The target is a Bro-N domain-containing protein, possibly just one domain of it.

Target sequence: MDSNIKLFESKKIRTYWDEAEEKWYFSVVDVIEALTDSANPRDYWFKMKKRVVLEDGIELSTICRQLKLLAPDGKMRQTDCADVQSLFRIIQSIPSPKAEPFKQWLAKVGYERVQEIQDPSQGLDRARENWRKLFVT

Starting binder: SSGWDQMPPDDREDYLYLREAMARYLEESPDLSREDREEIRSMIRELDRLAYEEGSLSPEAFMYYSLQFAAIQ

Predicted starting complex, target first:
Amino acid sequence: MDSNIKLFESKKIRTYWDEAEEKWYFSVVDVIEALTDSANPRDYWFKMKKRVVLEDGIELSTICRQLKLLAPDGKMRQTDCADVQSLFRIIQSIPSPKAEPFKQWLAKVGYERVQEIQDPSQGLDRARENWRKLFVT
Amino acid sequence: SSGWDQMPPDDREDYLYLREAMARYLEESPDLSREDREEIRSMIRELDRLAYEEGSLSPEAFMYYSLQFAAIQ
């Protein structure tokens, strides 16, 4: 176990709040570090971008946005970031056993909410409604 | 009068599930550092605030706290 990583923090996954879009973005490499045993999460992510094509033929790089975030060396650096929907898709593509419990959590929660939305006659847009509530208070 | 009464049932279920997982992890992990214990406690306090004061748990907030919790484990 590397205790130096734990000393660095209360916020292990960097985020950015975009006021204009009213949504959160998450550092993809930080998520990969949390959900894999890779000694080099940046290399892991680079290889994923080259290998993985989503079900619609969409490449992972196209669902990310580059944002400048504070890096461990103290400099602001361009970092691939994803909103919640894009991050969900990226996480489902992580083959690591360490990610399985988290993927099962997200799939269970996402499946239940998708089942509620699949009938358009019900009119419930749970994700849209919750997104607006996050920033109205 | 409370946010809990306004909270959608599925948000309540997500909150309870995540909160219970965090609380059990605190109880079952004696080797957890003081800093990581306090981070989990802080996240529980924020989840409680969202449930009882705000009355909602957005997909963004659920993703955020679930991922930060996973990063500690």

Every structure and outcome here is a computed view of the interface, not a laboratory measurement.

The first variant combines Glu60Phe and Ala70Leu in binder helix 3, where Glu60 rests on target Trp24 and Val84, and Ala70 on Phe102. Predicted recognition of the target is poorer than in the starting design. Phe60 reaches more hydrophobic surface, but Leu70 leaves Phe102, and the binder shifts and loses its salt bridges to target Arg113. The added bulk may disturb the seating of the helix.

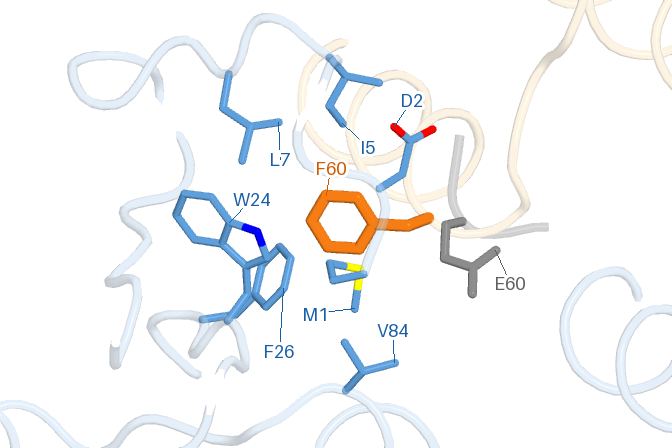
Glu60Phe near target Trp24, Phe26 and Val84, with the old side chain gray, the new one orange and target residues blue. Throughout, dashed lines are the polar contacts of just the one model drawn; the text goes by what most predictions agree on, which may be fewer bonds.

Next come Glu54Asp, at a helix 2 position with no steady target contact, and Ser66Thr, where the serine lies against target Phe102. The pair is predicted to be unfavorable for binding. Thr66 keeps that contact, but the pose moves and binder Tyr17 leaves target Trp105. Threonine's branched side chain may suit the helix less well.

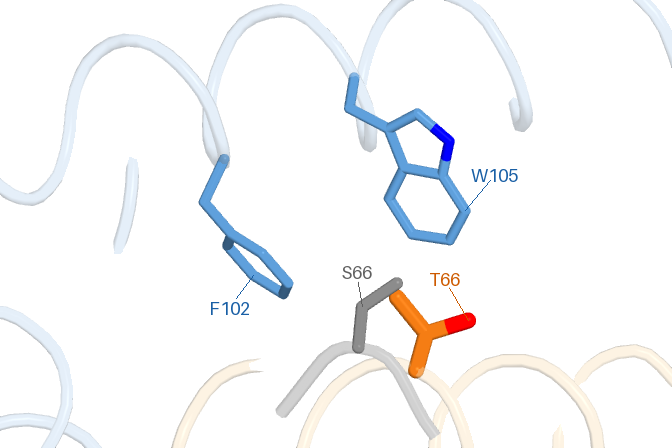
Ser66Thr beside target Phe102 and Trp105.

Glu54Val, Glu60Asp and Phe62Ala alter the non-contacting Glu54, the glutamate on target Trp24 and Val84, and a ring resting on target Val109. Together they are a modelled loss for binding. Asp60 keeps its neighbors and adds a hydrogen bond to the Trp24 backbone, while Ala62 only grazes target Trp105. Lost aromatic packing is a plausible cost.

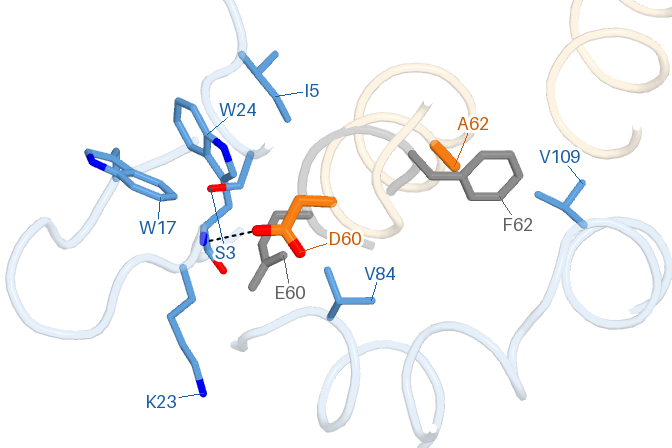
Glu60Asp and Phe62Ala with target Trp24, Val84 and Val109.

Asp11Lys reverses a helix 1 charge that pairs with target Arg113 and Arg126, and comes with Glu54Ile, away from the interface. This combination is expected to weaken the interaction. Lys11 pairs with target Glu116 instead, and binder Gln68 stops packing on target Ile13 as the pose changes. The new salt bridge may not repay the old ones.

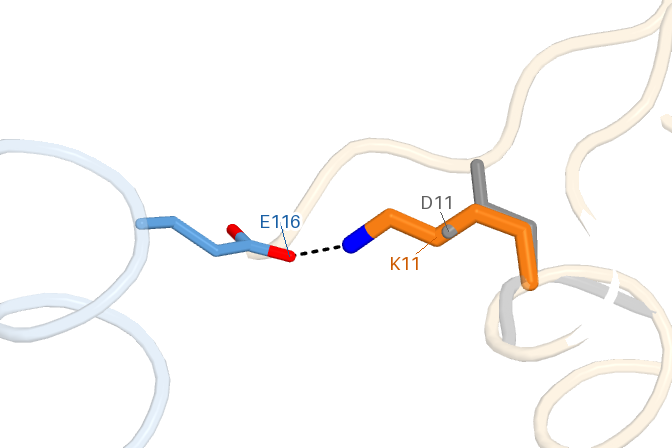
Asp11Lys near target Glu116, with the old binder laid onto the new pose.

Glu60Asp returns with Tyr64Arg and Phe69Tyr. Glu60 touches target Trp24 and Val84, Tyr64 lies on Thr15 and Phe26, and Phe69 has no steady partner. The prediction is a likely poorer binder than the best design so far, still the starting one. Arg64 lies among target Phe8, Trp24 and Phe26, and binder Gln68 loses its hold on target Ile13. That aromatic patch probably prefers a ring to a charged chain.

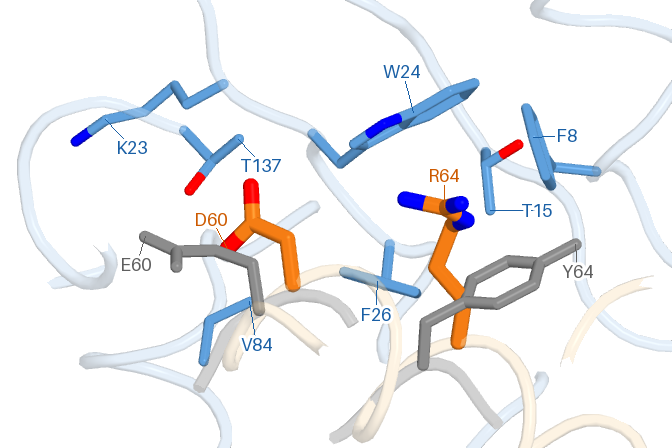
Tyr64Arg and Glu60Asp among target Phe8, Trp24, Phe26 and Val84.

Glu39Asp shortens a helix 2 side chain that brushes the target loop from Ser10 to Lys12, and Ser58Asn changes a binder loop residue with no steady contact. Predicted recognition improves, and both edits are carried forward. Asp39 packs on target Phe8 and hydrogen-bonds to Ser10, while Asn58 just grazes Asn4. In the shifted pose, binder Met63 gains target Phe102 and Trp105, though the Arg113 salt bridges go. The shorter acid may fit the loop more closely.

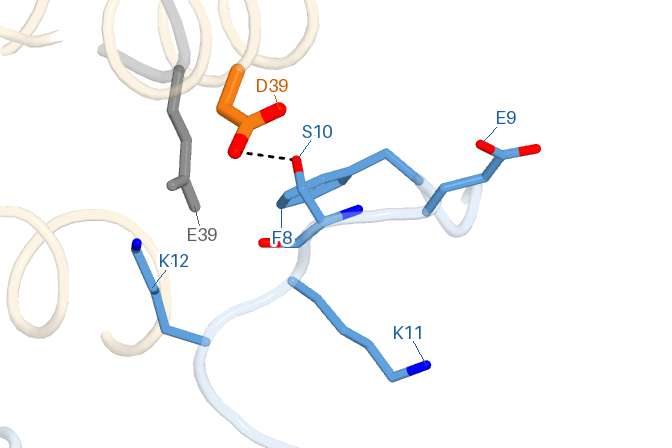
Glu39Asp beside target Phe8, Ser10 and Lys11.

Glu46Asp, Tyr64Ile and Ala71Arg follow. In this pose Glu46 touches target Lys6, Tyr64 sits among Ile5, Leu7, Phe8, Thr15 and Phe26, and Ala71 meets Lys12 and Ile13. The set is predicted to be strongly unfavorable for binding. No reliable pose emerges, so the cause is uncertain, though removing a well-surrounded ring and placing arginine beside a lysine could both hurt.

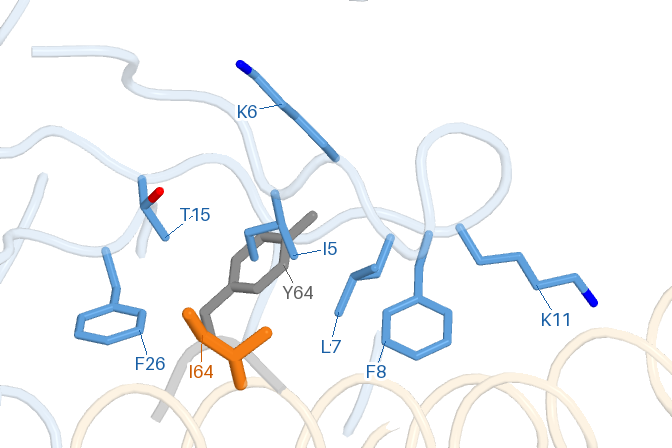
Tyr64Ile with target Ile5, Leu7, Phe8, Thr15 and Phe26.

Tyr17Ser and Ala71Leu replace a helix 1 ring, now lying on target Trp131, Arg132, Phe135 and Val136, and the alanine against target Lys12 and Ile13. They are a large computed loss for binding. Ser17 holds no steady contact, and Leu71 extends to target Glu33 and Ala34. The binder shifts, with its Asp39 and Met43 leaving target Phe8. Lost ring packing and crowding at position 71 may both contribute.

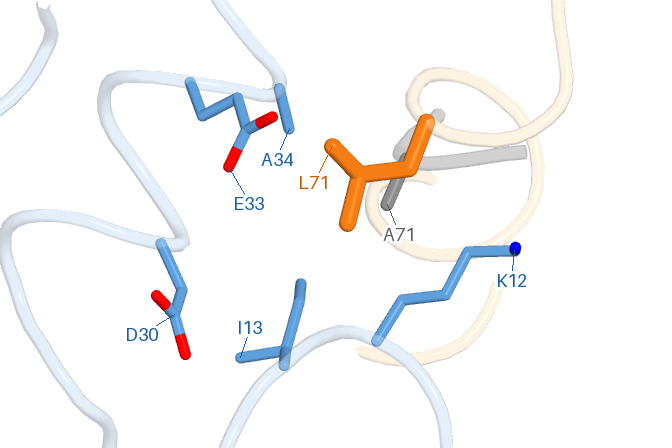
Ala71Leu beside target Lys12, Ile13, Glu33 and Ala34.

The next variant pairs Asp14Lys with Tyr65Ile. Asp14 forms salt bridges with target Lys108 and Arg128, while Tyr65 packs on Ile5 and hydrogen-bonds to the Lys6 backbone. The edits greatly weaken the modelled interaction. Lys14 settles on target Val109 and Ile65 on Leu7, with those polar contacts gone. A positive charge probably suits this basic patch badly.

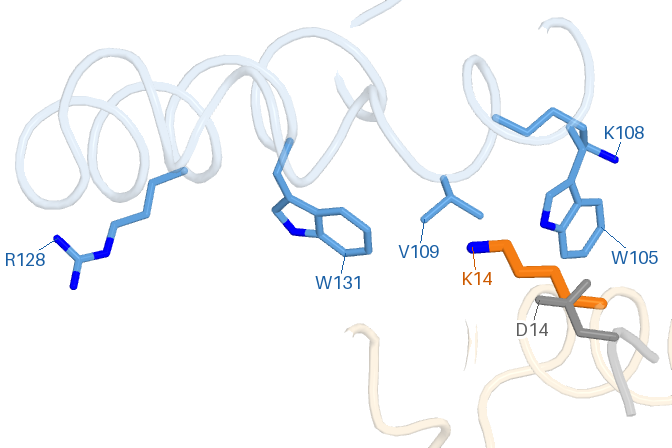
Asp14Lys near target Lys108, Val109 and Arg128.

Tyr65His and Leu67Pro change the tyrosine on target Ile5 and Lys6 and a leucine nestled among target Ile13, Val31, Leu35 and Phe102. The prediction is a much poorer binder than the best design so far. It yields no dependable pose. Proline lacks the backbone hydrogen a helix needs, so it likely distorts helix 3 as well as removing a hydrophobic anchor.

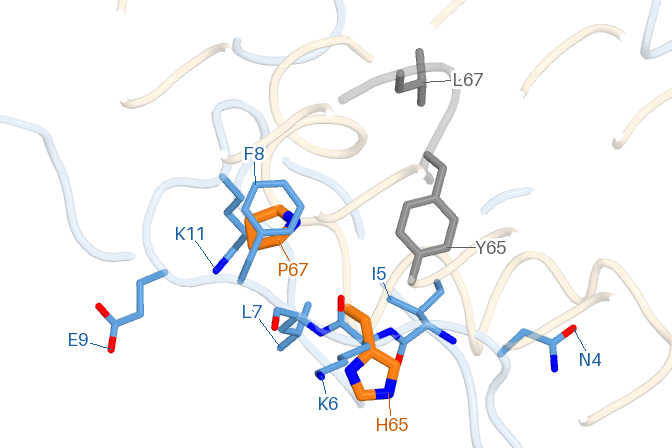
Leu67Pro and Tyr65His, laid onto the earlier design's pose, with target Ile5, Lys6, Leu7 and Phe8.

Leu50Tyr enlarges a helix 2 residue touching target Asn4, and Tyr64Phe removes the hydroxyl from the ring among target Ile5, Leu7, Phe8, Thr15 and Phe26. Predicted recognition is far poorer. Tyr50 gains a hydrogen bond to the Ile5 backbone, but Phe64 loses Ile5 and Leu7, and binder Glu60 and Met63 stop packing on target Trp24 and Trp105, respectively. Either edit could be unsettling helix 3.

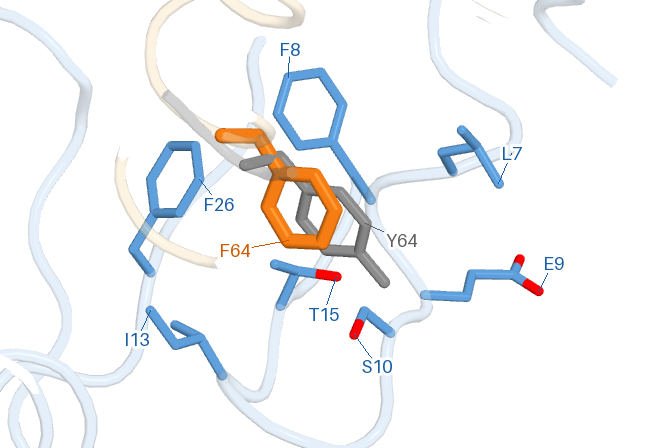
Tyr64Phe with target Leu7, Phe8, Thr15 and Phe26.

Ser56Lys, Tyr65Trp and Ser66Gly alter a loop serine grazing target Asn4, the tyrosine on target Ile5 and Lys6, and the serine on target Phe102. They are predicted to be highly unfavorable for binding. Lys56 finds no steady partner, Trp65 moves to target Phe8 without the backbone hydrogen bond, and Gly66 leaves Phe102. Glycine may also loosen the helix, whose Leu67 loses target Leu35.

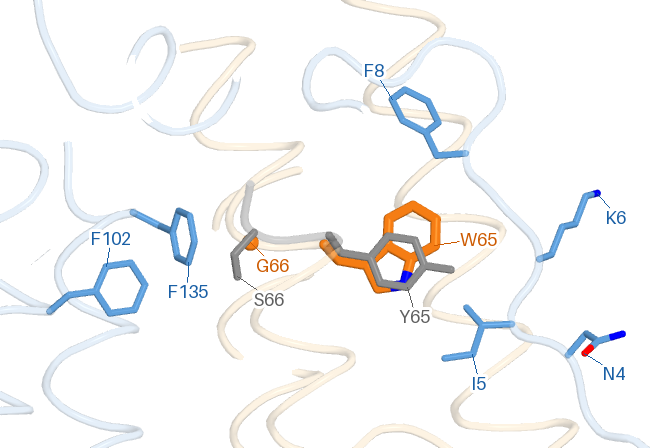
Tyr65Trp and Ser66Gly with target Ile5, Lys6, Phe8 and Phe102.

Asp10Gly, Glu60Asp and Gln68Asn come together. Asp10 pairs with target Arg128 but lies near the like-charged Glu112. Glu60 packs on target Trp24 and Val84 and bonds to the Trp24 backbone, while Gln68 bonds to the backbone of target Lys12 and Ile13. The trio is a predicted gain for binding and is carried forward. Asp60 retains the glutamate's contacts, Asn68 hydrogen-bonds to target Ser10 while packing on Phe8 and Ile13, and binder Glu13 gains a salt bridge to target Lys108. Gly10 may relieve repulsion, although Glu13 now lies near Glu112, and no edit can be credited alone.

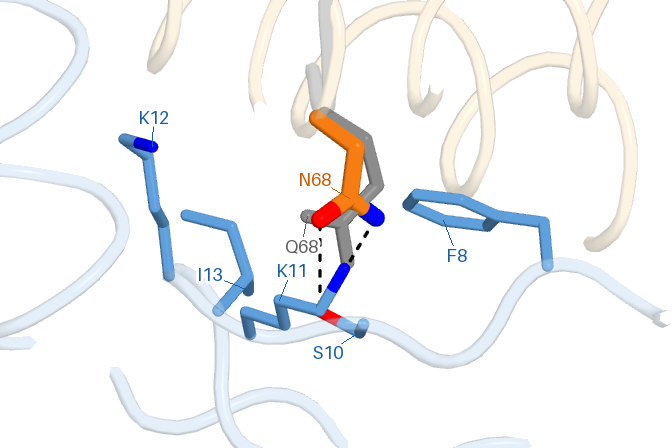
Gln68Asn beside target Phe8, Ser10, Lys12 and Ile13.

Asp39Tyr and Ala71Asn replace the acid now touching target Phe8 and Lys11 and the alanine on target Lys12 and Ile13. They are expected to weaken the interaction sharply. Tyr39 packs on Phe8 and Lys12 but cannot keep the Lys11 salt bridge, and Asn71 trades Lys12 for target Ala34. The lost charge pair and a larger polar group in a tight spot are both plausible causes.

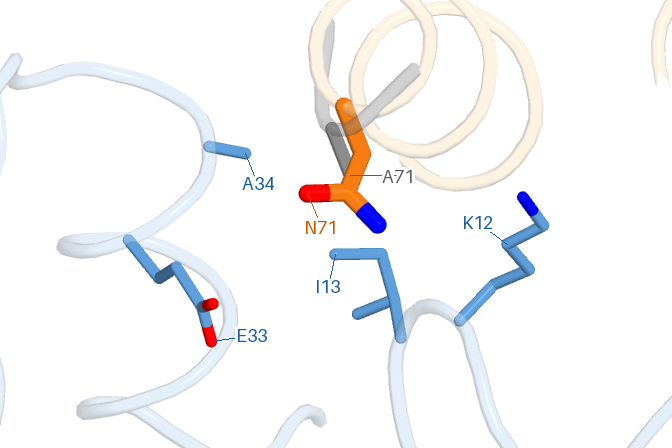
Ala71Asn near target Lys12, Ile13 and Ala34.

Asp14Ser changes a residue now bonded to target Trp105 and Lys108, and Asn58Ser restores the original serine at a position without steady contact. The variant is predicted to be about on par with the best design so far, and is not kept. Ser14 retains only packing on Trp105, but Ser58 hydrogen-bonds to target Asn4 and binder Tyr17 regains Trp105. These gains may offset the losses.

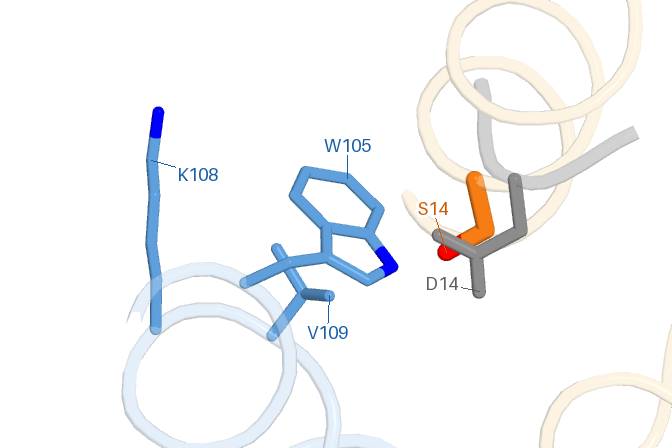
Asp14Ser beside target Trp105 and Lys108.

Ser66Trp, Asn68His and Ile72Trp put rings into helix 3, where Ser66 meets target Phe102, Asn68 bonds to target Ser10, and Ile72 rests on target Lys12. Modelled recognition is much poorer. Trp66 adds target Pro101 and Trp72 moves to Phe8, but His68 loses the Ser10 hydrogen bond and binder Asp60 its bond to target Trp24. The bulk probably displaces the helix.

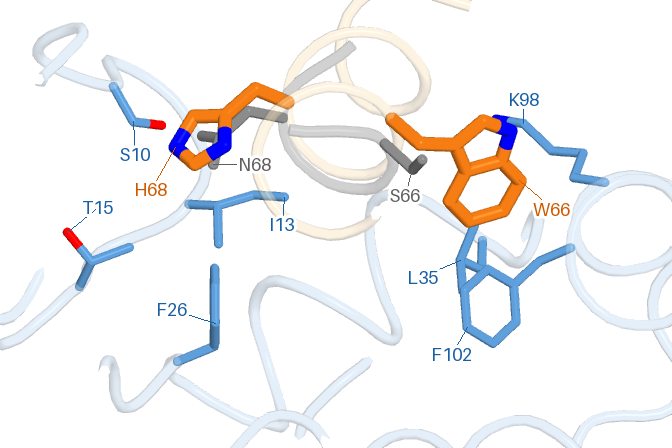
Asn68His and Ser66Trp with target Ser10, Ile13 and Phe102.

Phe62Trp and Ala71Ile enlarge the ring now on target Trp105 and the alanine on target Lys12 and Ile13. The pair is predicted to be very unfavorable for binding. Both keep their partners, adding target Leu106 and Ala34 respectively, and the pose shifts. The contacts do not explain the drop, though crowding would fit the other variants at position 71.

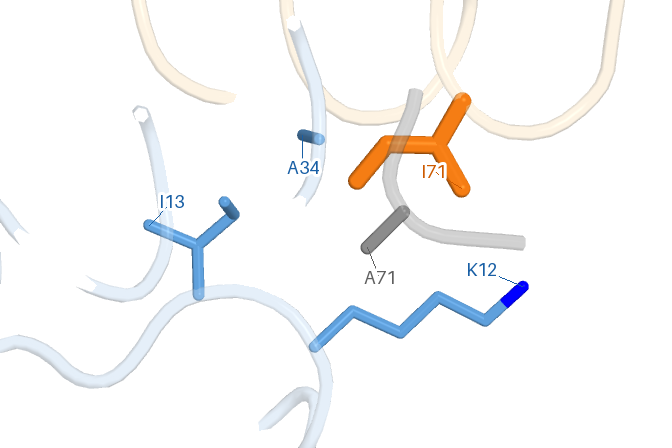
Ala71Ile against target Lys12, Ile13 and Ala34.

The best design overall carries Asp10Gly, Glu39Asp, Ser58Asn, Glu60Asp and Gln68Asn. It is predicted to bind far better than the starting design, with a confidently modelled interface.

Final binder: SSGWDQMPPGDREDYLYLREAMARYLEESPDLSREDREDIRSMIRELDRLAYEEGSLNPDAFMYYSLNFAAIQ

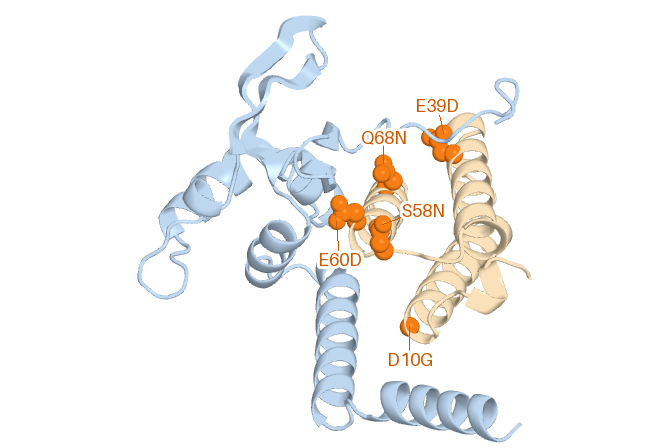
The final complex, with the target pale blue, the binder pale orange and side chains that differ from the start as orange spheres.

The predictions favor a binder whose helix 3 carries the interface. Hydrophobic Met63 and Leu67 cover target Phe26, Val31, Leu35, Val84, Phe88 and Phe102, while aromatic Phe62 meets Trp105 and Tyr64 lies on Phe8 and Phe26. Short polar side chains supply hydrogen bonds, from binder Asp60 to the target's Trp24 backbone and from Asn68 to its Ser10. Acids at binder positions 35, 36 and 39 complement target Lys11 and Lys12, and those at 13 and 14 pair with Lys108.

The predictions also favor keeping binder Ser66, Ala70 and especially Ala71 small, and retaining Tyr64 and Tyr65. They disfavor proline or glycine within helix 3, lysine at binder positions 11 and 14, and bulk added merely to touch more surface. Because every variant combines edits, these preferences are inferences from recurring patterns and contacts.